Side-chain replacements in a minibinder against a pine Clp protease subunit

The site posed a problem of mixed chemistry. On the ATP-dependent Clp protease proteolytic subunit of Pinus contorta, aromatic and aliphatic side chains lay among charged ones, spread across helices, strands and loops. A binder for such a surface has to displace water without leaving buried polar groups unpaired.

The target sequence was: MPVGVPKVPFRAPGDEDATWVDLYNRLYRERLLFLAQDINNEIANQLMGLMVYLSAEDANKEIFSFINCPGGSVIPGVGLYRMMQAIVPDVNTICMGVAASMGSFILIGGEMPKRIALPHARVMIHQPASSYYDGSAADFHNESKHVTLVREYITECYIERTGQPEEVIQRDLNRDVFMSATEAQAYGIVDVVAEDPLIFNRFLK

The starting binder, a helical protein of 64 residues, was: DEEEEEDFETLATFVSFLLRRLEDKEELRELLEEFEKIVDTHFPNYKDHPRVKEIKEAFKEKLR

A model of the two together, with the target as the first chain:
Amino acid sequence: MPVGVPKVPFRAPGDEDATWVDLYNRLYRERLLFLAQDINNEIANQLMGLMVYLSAEDANKEIFSFINCPGGSVIPGVGLYRMMQAIVPDVNTICMGVAASMGSFILIGGEMPKRIALPHARVMIHQPASSYYDGSAADFHNESKHVTLVREYITECYIERTGQPEEVIQRDLNRDVFMSATEAQAYGIVDVVAEDPLIFNRFLK
Amino acid sequence: DEEEEEDFETLATFVSFLLRRLEDKEELRELLEEFEKIVDTHFPNYKDHPRVKEIKEAFKEKLR
């Protein structure tokens, strides 16, 4: 299976429509990545692999990550976030439609001041649900410690990346806080609210 | 249909982005063929859409 081929919205896995595969491969060669689904191990591994490859190809050229993501699995999301921090190229994050829960976590991970929301974008922050762990009593003790550490890490990232006071982040992560693009900018989740043509024209050069 | 329109607008946006960035004429011709095939196969109701016409015109101009 080709590394880094993301899911196409109207194409099932194993589809022999090579035209869609070719389109996404062209986008990847131009350093354009897409998180346009719920985060799982597969998409996170694909995006991390592409980031490593692009970083090795040219550490001085930026990467652009387009986000339309309602959330997803916490551990793969944290892995992807950490990869964005670890590679040398700046990673621009652009919220095209929705960045919710773990999707908004990836959005804040973009390089400052290169976190962008389109004018109609919707952003929602939320702490990973305790339902992420749903195991037996014997496994619960060890998983509870791990879940607590991950939740603390995510909280600290939001504090650092938004500049909001700890108590504001703790409060807002404990409930579903929905924001328009302008509200997300004022909150510190994104740096710029940009029109579609400006984003594409600006980043092509 | 609202979902289909979103998918079409996404396709049109990505193709437009590549069109502006690509300089090699052979790659541009291949991209145009891919775009036309995707529209014919997955978005047949959009063949006469203004964005499809606009994108095809931009390809022809750049391939001149």
């Amino acid at each position: 299976m080709p590394v880094g081929v993301p899911k196409v919205p109207f194409r099932a896995p194993g589809d022999e429509d090579a035209t869609w595969v070719d389109l996404y491969n062209r986008l990847y060669r131009e350093r354009l990545l897409f998180l346009a689904q719920d985060i799982n191990n597969e998409i996170a591994n694909q995006l991390m692999g592409l980031m490593v490859y692009l970083s090795a190809e040219d550490a001085n050229k930026e990467i652009f990550s387009f986000i339309n993501c309602p959330g997803g699995s916490v551990i793969p999301g944290v892995g992807l976030y950490r990869m964005m921090q670890a590679i040398v190229p700046d990673v621009n994050t652009i919220c095209m439609g929705v960045a919710a829960s773990m999707g908004s976590f990836i959005l804040i991970g973009g390089e400052m001041p290169k976190r962008i929301a389109l004018p109609h974008a919707r952003v929602m922050i939320h702490q990973p649900a305790s339902s992420y762990y749903d195991g037996s009593a014997a496994d619960f003790h060890n998983e509870s410690k791990h879940v607590t550490l991950v939740r603390e890490y995510i909280t600290e990232c939001y504090i650092e990346r938004t500049g909001q006071p700890e108590e504001v982040i703790q409060r807002d992560l404990n409930r579903d806080v929905f924001m328009s693009a302008t509200e997300a900018q004022a909150y510190g989740i994104v740096d710029v609210v940009a029109e579609d043509p400006l984003i594409f024209n600006r980043f092509l050069k | 249909d609202e979902e289909e329109e979103e998918d079409f607008e996404t396709l049109a946006t990505f193709v437009s982005f590549l069109l502006r960035r690509l300089e090699d004429k052979e790659e541009l011709r291949e991209l145009l063929e891919e775009f036309e095939k995707i529209v014919d196969t997955h978005f047949p109701n959009y063949k006469d859409h203004p964005r499809v016409k606009e994108i095809k015109e931009a390809f022809k101009e750049k391939l001149r």

All structures and outcomes were computed, so prediction rather than an assay decided each comparison. A script made each design from the best one so far, called the template.

The first design carried K37Y in the binder's second helix and F43M in the following loop. Set against the starting template, it was predicted to be an equivalent binder. Neither sequence could be placed reliably on the target, so there were no contacts to interpret. Both replacements were dropped.

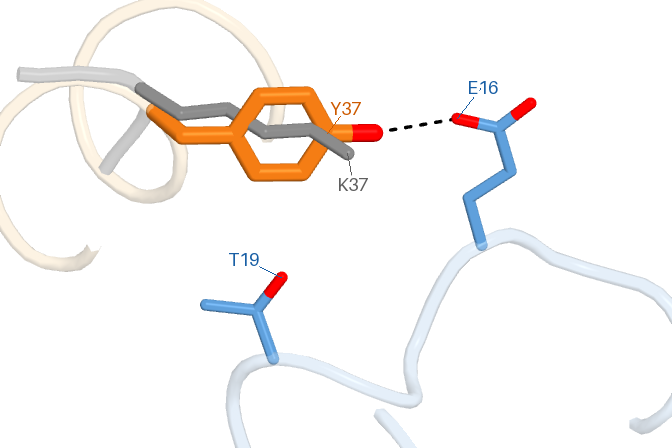
Binder K37Y is shown with target E16 and T19, with the old side chain gray, the new one orange and target residues blue. These views use one predicted model apiece and draw its polar contacts as dashes; the text goes by what most predictions agree on, which may be fewer bonds.

With R20Y in the first helix and K37E in the second, the modelled complex seemed more tightly bound, and this design became the template. The binder now had a definite placement, in which its Y20 rested against target L204 and its E37 grazed target T19. An aromatic ring plausibly suited leucine better than a charged arginine did, but the two replacements came together and neither could be given the credit.

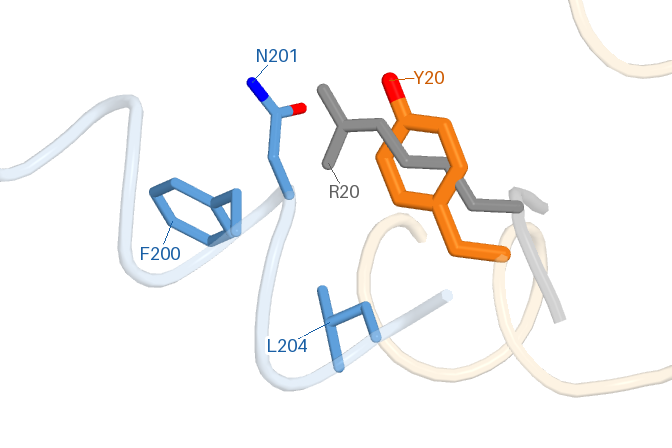
Binder R20Y is shown with target F200, N201 and L204.

In simulations of the complex, the T41K design was predicted to bind about as favorably as the template. In the second helix, threonine had lain against target E16, whereas lysine formed a salt bridge with target D17. The binder also shifted, gaining contacts with target P9 and N68 while its F14 lost target Y24 and L27. The new ion pair may have been offset by the lost nonpolar packing. T41 stayed.

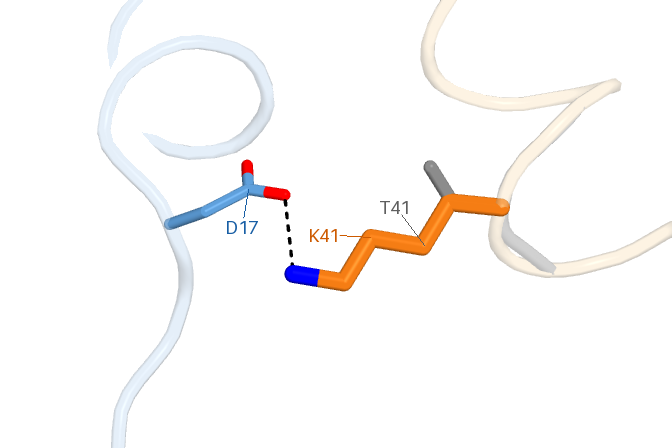
Binder T41K is shown with target D17, with the old binder laid onto the new pose.

The design with T13V in the first helix and E34I in the second, set against the template, was predicted to be a far stronger binder. Binder T13 had made no lasting contact, and valine lightly touched target M96. Binder E34 had contacted target T19 and formed a salt bridge with target R26, but it also sat near the like charge of target D22. Isoleucine just brushed target T19, D22 and L23.

The nearby charges rearranged as well. Binder E27 was no longer close to target E30, and it paired with target R26 in place of the binder's own E30. Relief of repulsion between acids and a less polar contact face could both have helped, though their shares were not separable. Both replacements entered the template.

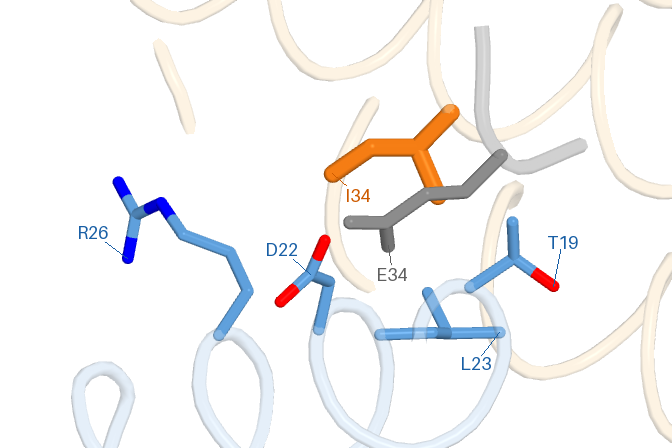
Binder E34I is shown with target T19, D22, L23 and R26.

With E5F and V13I, both in the first helix, the predicted complex seemed far more loosely bound. Position 5 made no consistent contact as either residue. Binder I13 pressed against target M96 and D196, where valine had only grazed M96. Elsewhere, binder L11 lost target W20, binder F14 lost target Y24, and binder E9 came near the like charge of target D196. The extra bulk at 13 may have unseated the helix, although an effect of E5F could not be excluded. Neither was kept.

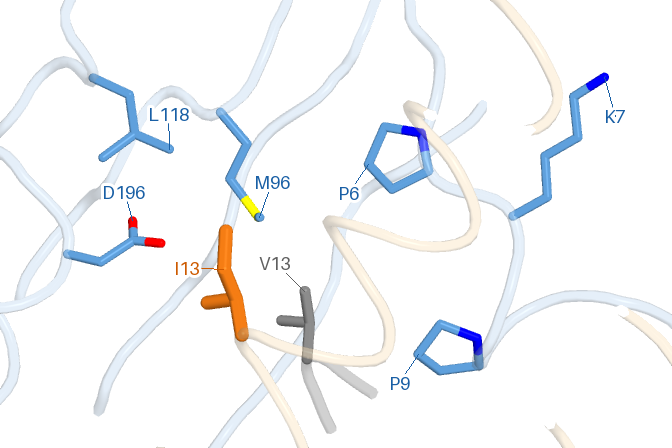
Binder V13I is shown with target residues including M96, L118 and D196.

In simulations, the design with E4I and D7G, early in the first helix, was predicted to bind less favorably than the template and was set aside. Neither residue at position 4 held a target contact. Binder D7 had skimmed target W20, and glycine skimmed target P9 and W20. The binder moved, and its R21 lost a hydrogen bond to the backbone of target E30. Glycine tends to loosen a helix, and an isoleucine without a partner offers little, so either might have contributed.

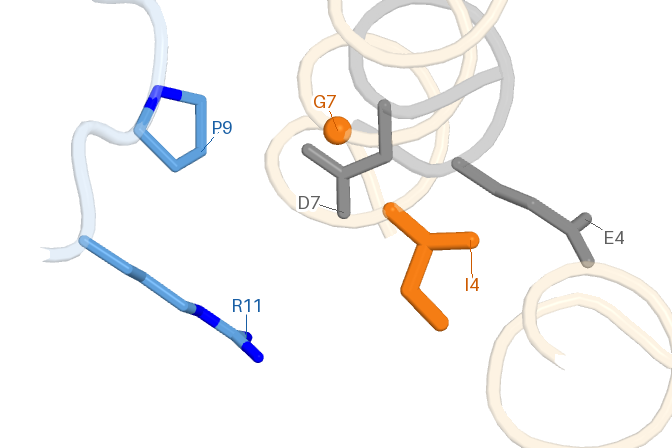
Binder D7G and E4I are shown with target P9 and R11.

The E54R design, altered in the third helix, was computed to be an equivalent binder to the template. Glutamate had had no steady partner, while arginine formed a salt bridge with target D196 and lay against target L198. However, the binder shifted, and its L22 and E27 both lost their hold on target R26. One ion pair appeared to have been traded for another, and E54 was retained.

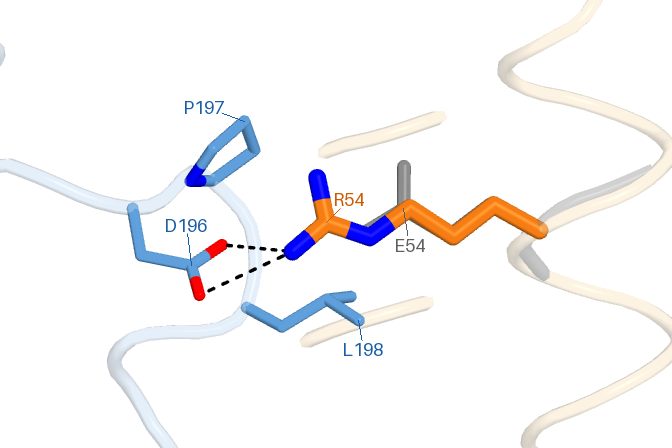
Binder E54R is shown with target D196, P197 and L198, with the old binder laid onto the new pose.

With T10F in the first helix, the modelled complex seemed more tightly bound. Threonine had scarcely reached target P9, whereas the new ring packed against the target's F10, M96 and L118. As the binder resettled, its F14 gained target F66, its F17 gained target L27, and its E6 formed a salt bridge with target R11. This single replacement suggested that a large aromatic side chain could cover a nonpolar patch that threonine was too small to use. It was carried forward.

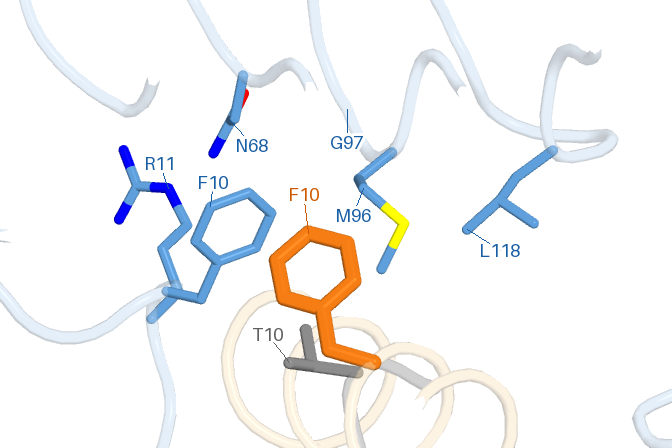
Binder T10F is shown with target residues including F10, M96 and L118, with the old binder laid onto the new pose.

In the simulated complex, the S16M design was predicted to bind far less favorably than the template. Serine, in the first helix, had hydrogen bonded to the backbone of target P197 and touched target L198. Methionine kept the L198 contact but lacked the hydroxyl for that bond. The binder shifted, and its E3 and E6 lost their salt bridges with target R11. A small polar residue probably fitted beside this target loop better than a long nonpolar one. S16 stayed.

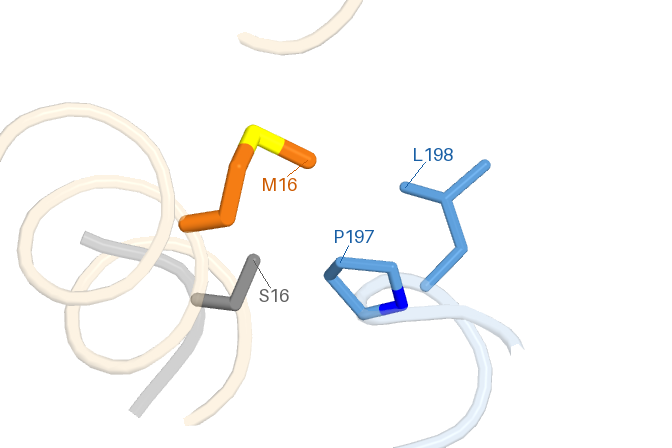
Binder S16M is shown with target P197 and L198.

The design pairing F17I in the first helix with I38M in the second was predicted to be a far weaker binder than the template. Binder F17 had contacted target L27, E30, F64 and F200. In a shifted pose, isoleucine kept only F200 of these and met target L32, F66 and L204 instead. Position 38 lay against target T19, W20 and L23 both before and after. Loss of the broad ring was the more visible change, but methionine could also have disturbed the fit, since binder L11 lost target W20. Both replacements were discarded.

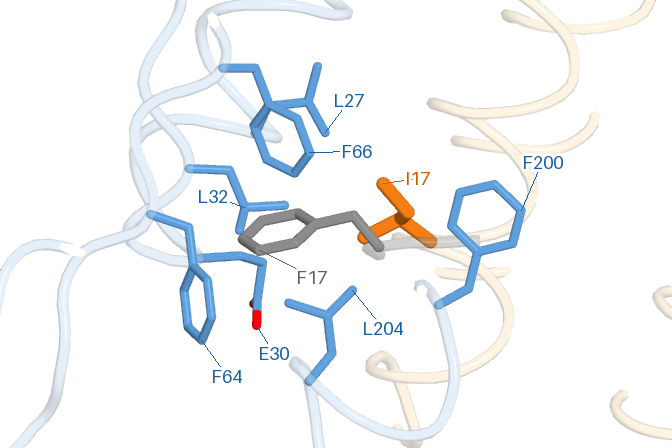
Binder F17I is shown with target L27, E30, L32, F64, F66, F200 and L204.

With D7Q in the first helix, the computed complex seemed just as tightly bound. Aspartate had made glancing contact with target R11, and glutamine lay against target V8 and P9. Binder E3 and E6 lost their salt bridges to target R11, so the added packing may only have made up for lost charge pairing. The template was unchanged.

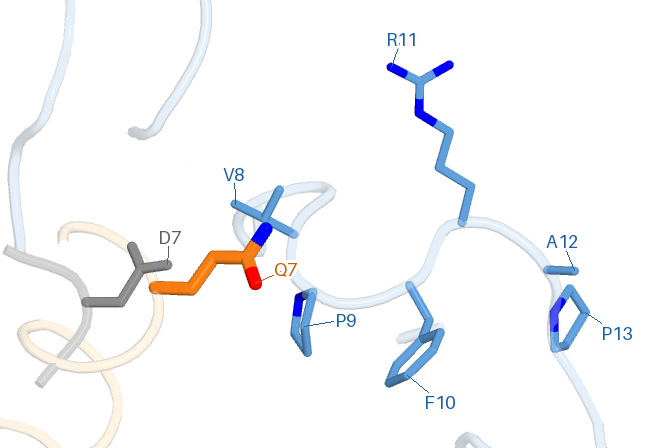
Binder D7Q is shown with target residues V8 through P13.

In simulations, the A12F design was predicted to bind slightly more favorably than the template. Alanine, in the first helix, had been at the edge of contact with target P197. Phenylalanine packed against that proline, and neighboring binder V13 now did too. Aromatic faces often pair well with proline rings, which could account for the small gain. This design became the template.

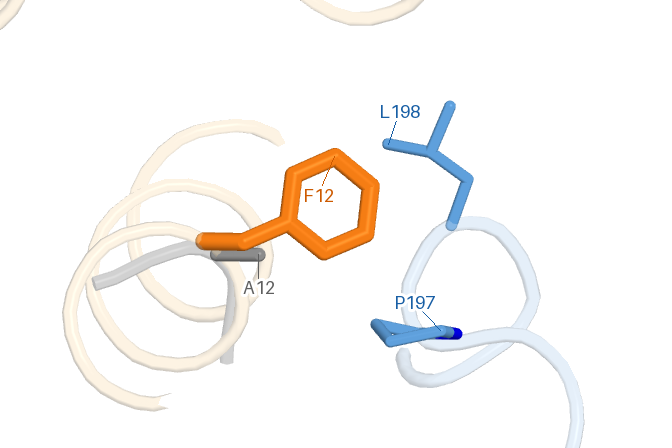
Binder A12F is shown with target P197 and L198.

The L18Q design, set against the template, was expected to be a far weaker binder. Leucine, late in the first helix, had nestled against target R26, L27 and E30. With glutamine, the binder could no longer be placed with confidence. Leucine had probably covered target L27 and the hydrocarbon stems of its charged neighbors, a role for which a polar amide is poorly suited. L18 was kept.

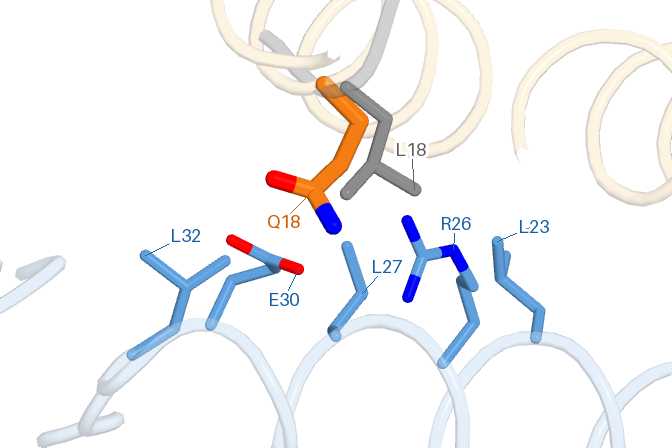
Binder L18Q is shown with target L23, R26, L27, E30 and L32.

With R21K at the end of the first helix, the predicted complex seemed about as tightly bound as before. Arginine had formed a salt bridge with target E30 and leaned on target F64, and lysine kept only the latter contact. Binder S16, L19 and Y20 gained packing against target F200, L204 and F203, respectively, which may have compensated. The replacement was not adopted.

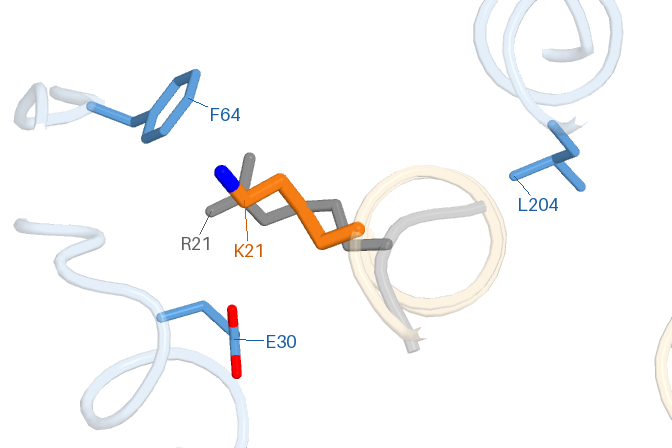
Binder R21K is shown with target E30, F64 and L204.

The best design overall carried T10F, A12F, T13V, R20Y, E34I and K37E. It was predicted to bind far better than the start, with moderate confidence in its modelled interface.

Its sequence was: DEEEEEDFEFLFVFVSFLLYRLEDKEELRELLEIFEEIVDTHFPNYKDHPRVKEIKEAFKEKLR

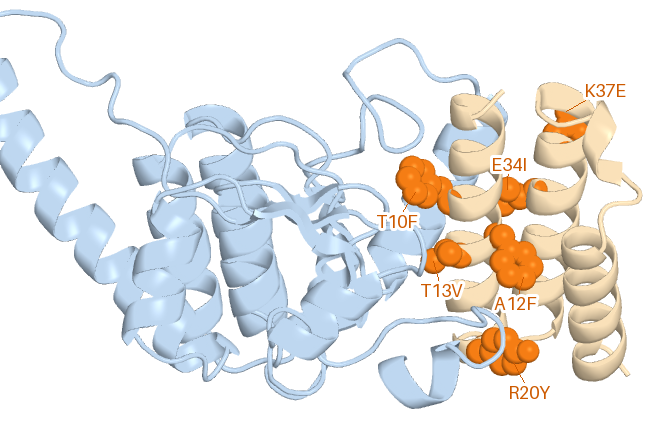
The whole final complex is shown with the target pale blue, the binder pale orange and the side chains that differ from the start as orange spheres.

Taken together, the predictions favored a first helix with a broad nonpolar face. Binder F10, F14 and F17 laid aromatic rings across target F10, Y24, L27, F64, F66, M96 and F200, with a hydrophobic L18 beside target L27. At target P197, the preferred binder residues were an aromatic F12, a compact V13 and a small polar S16, while binder Y20 reached target N201. In the second helix, aliphatic I34 and I38 covered the target stretch from T19 to L23. Complementary charges bordered this core, with binder E6 and D7 at target R11, binder E27 at target R26, and binder R21 at target E30, although lysine served about as well at 21.

The predictions most clearly disfavored a polar amide at binder position 18 and a long methionine at 16. Paired replacements argued more tentatively against isoleucine at 13 or 17, glycine at 7, and an acid at 34 facing target D22. New salt bridges at the rim brought no predicted gain when established contacts were lost along the way.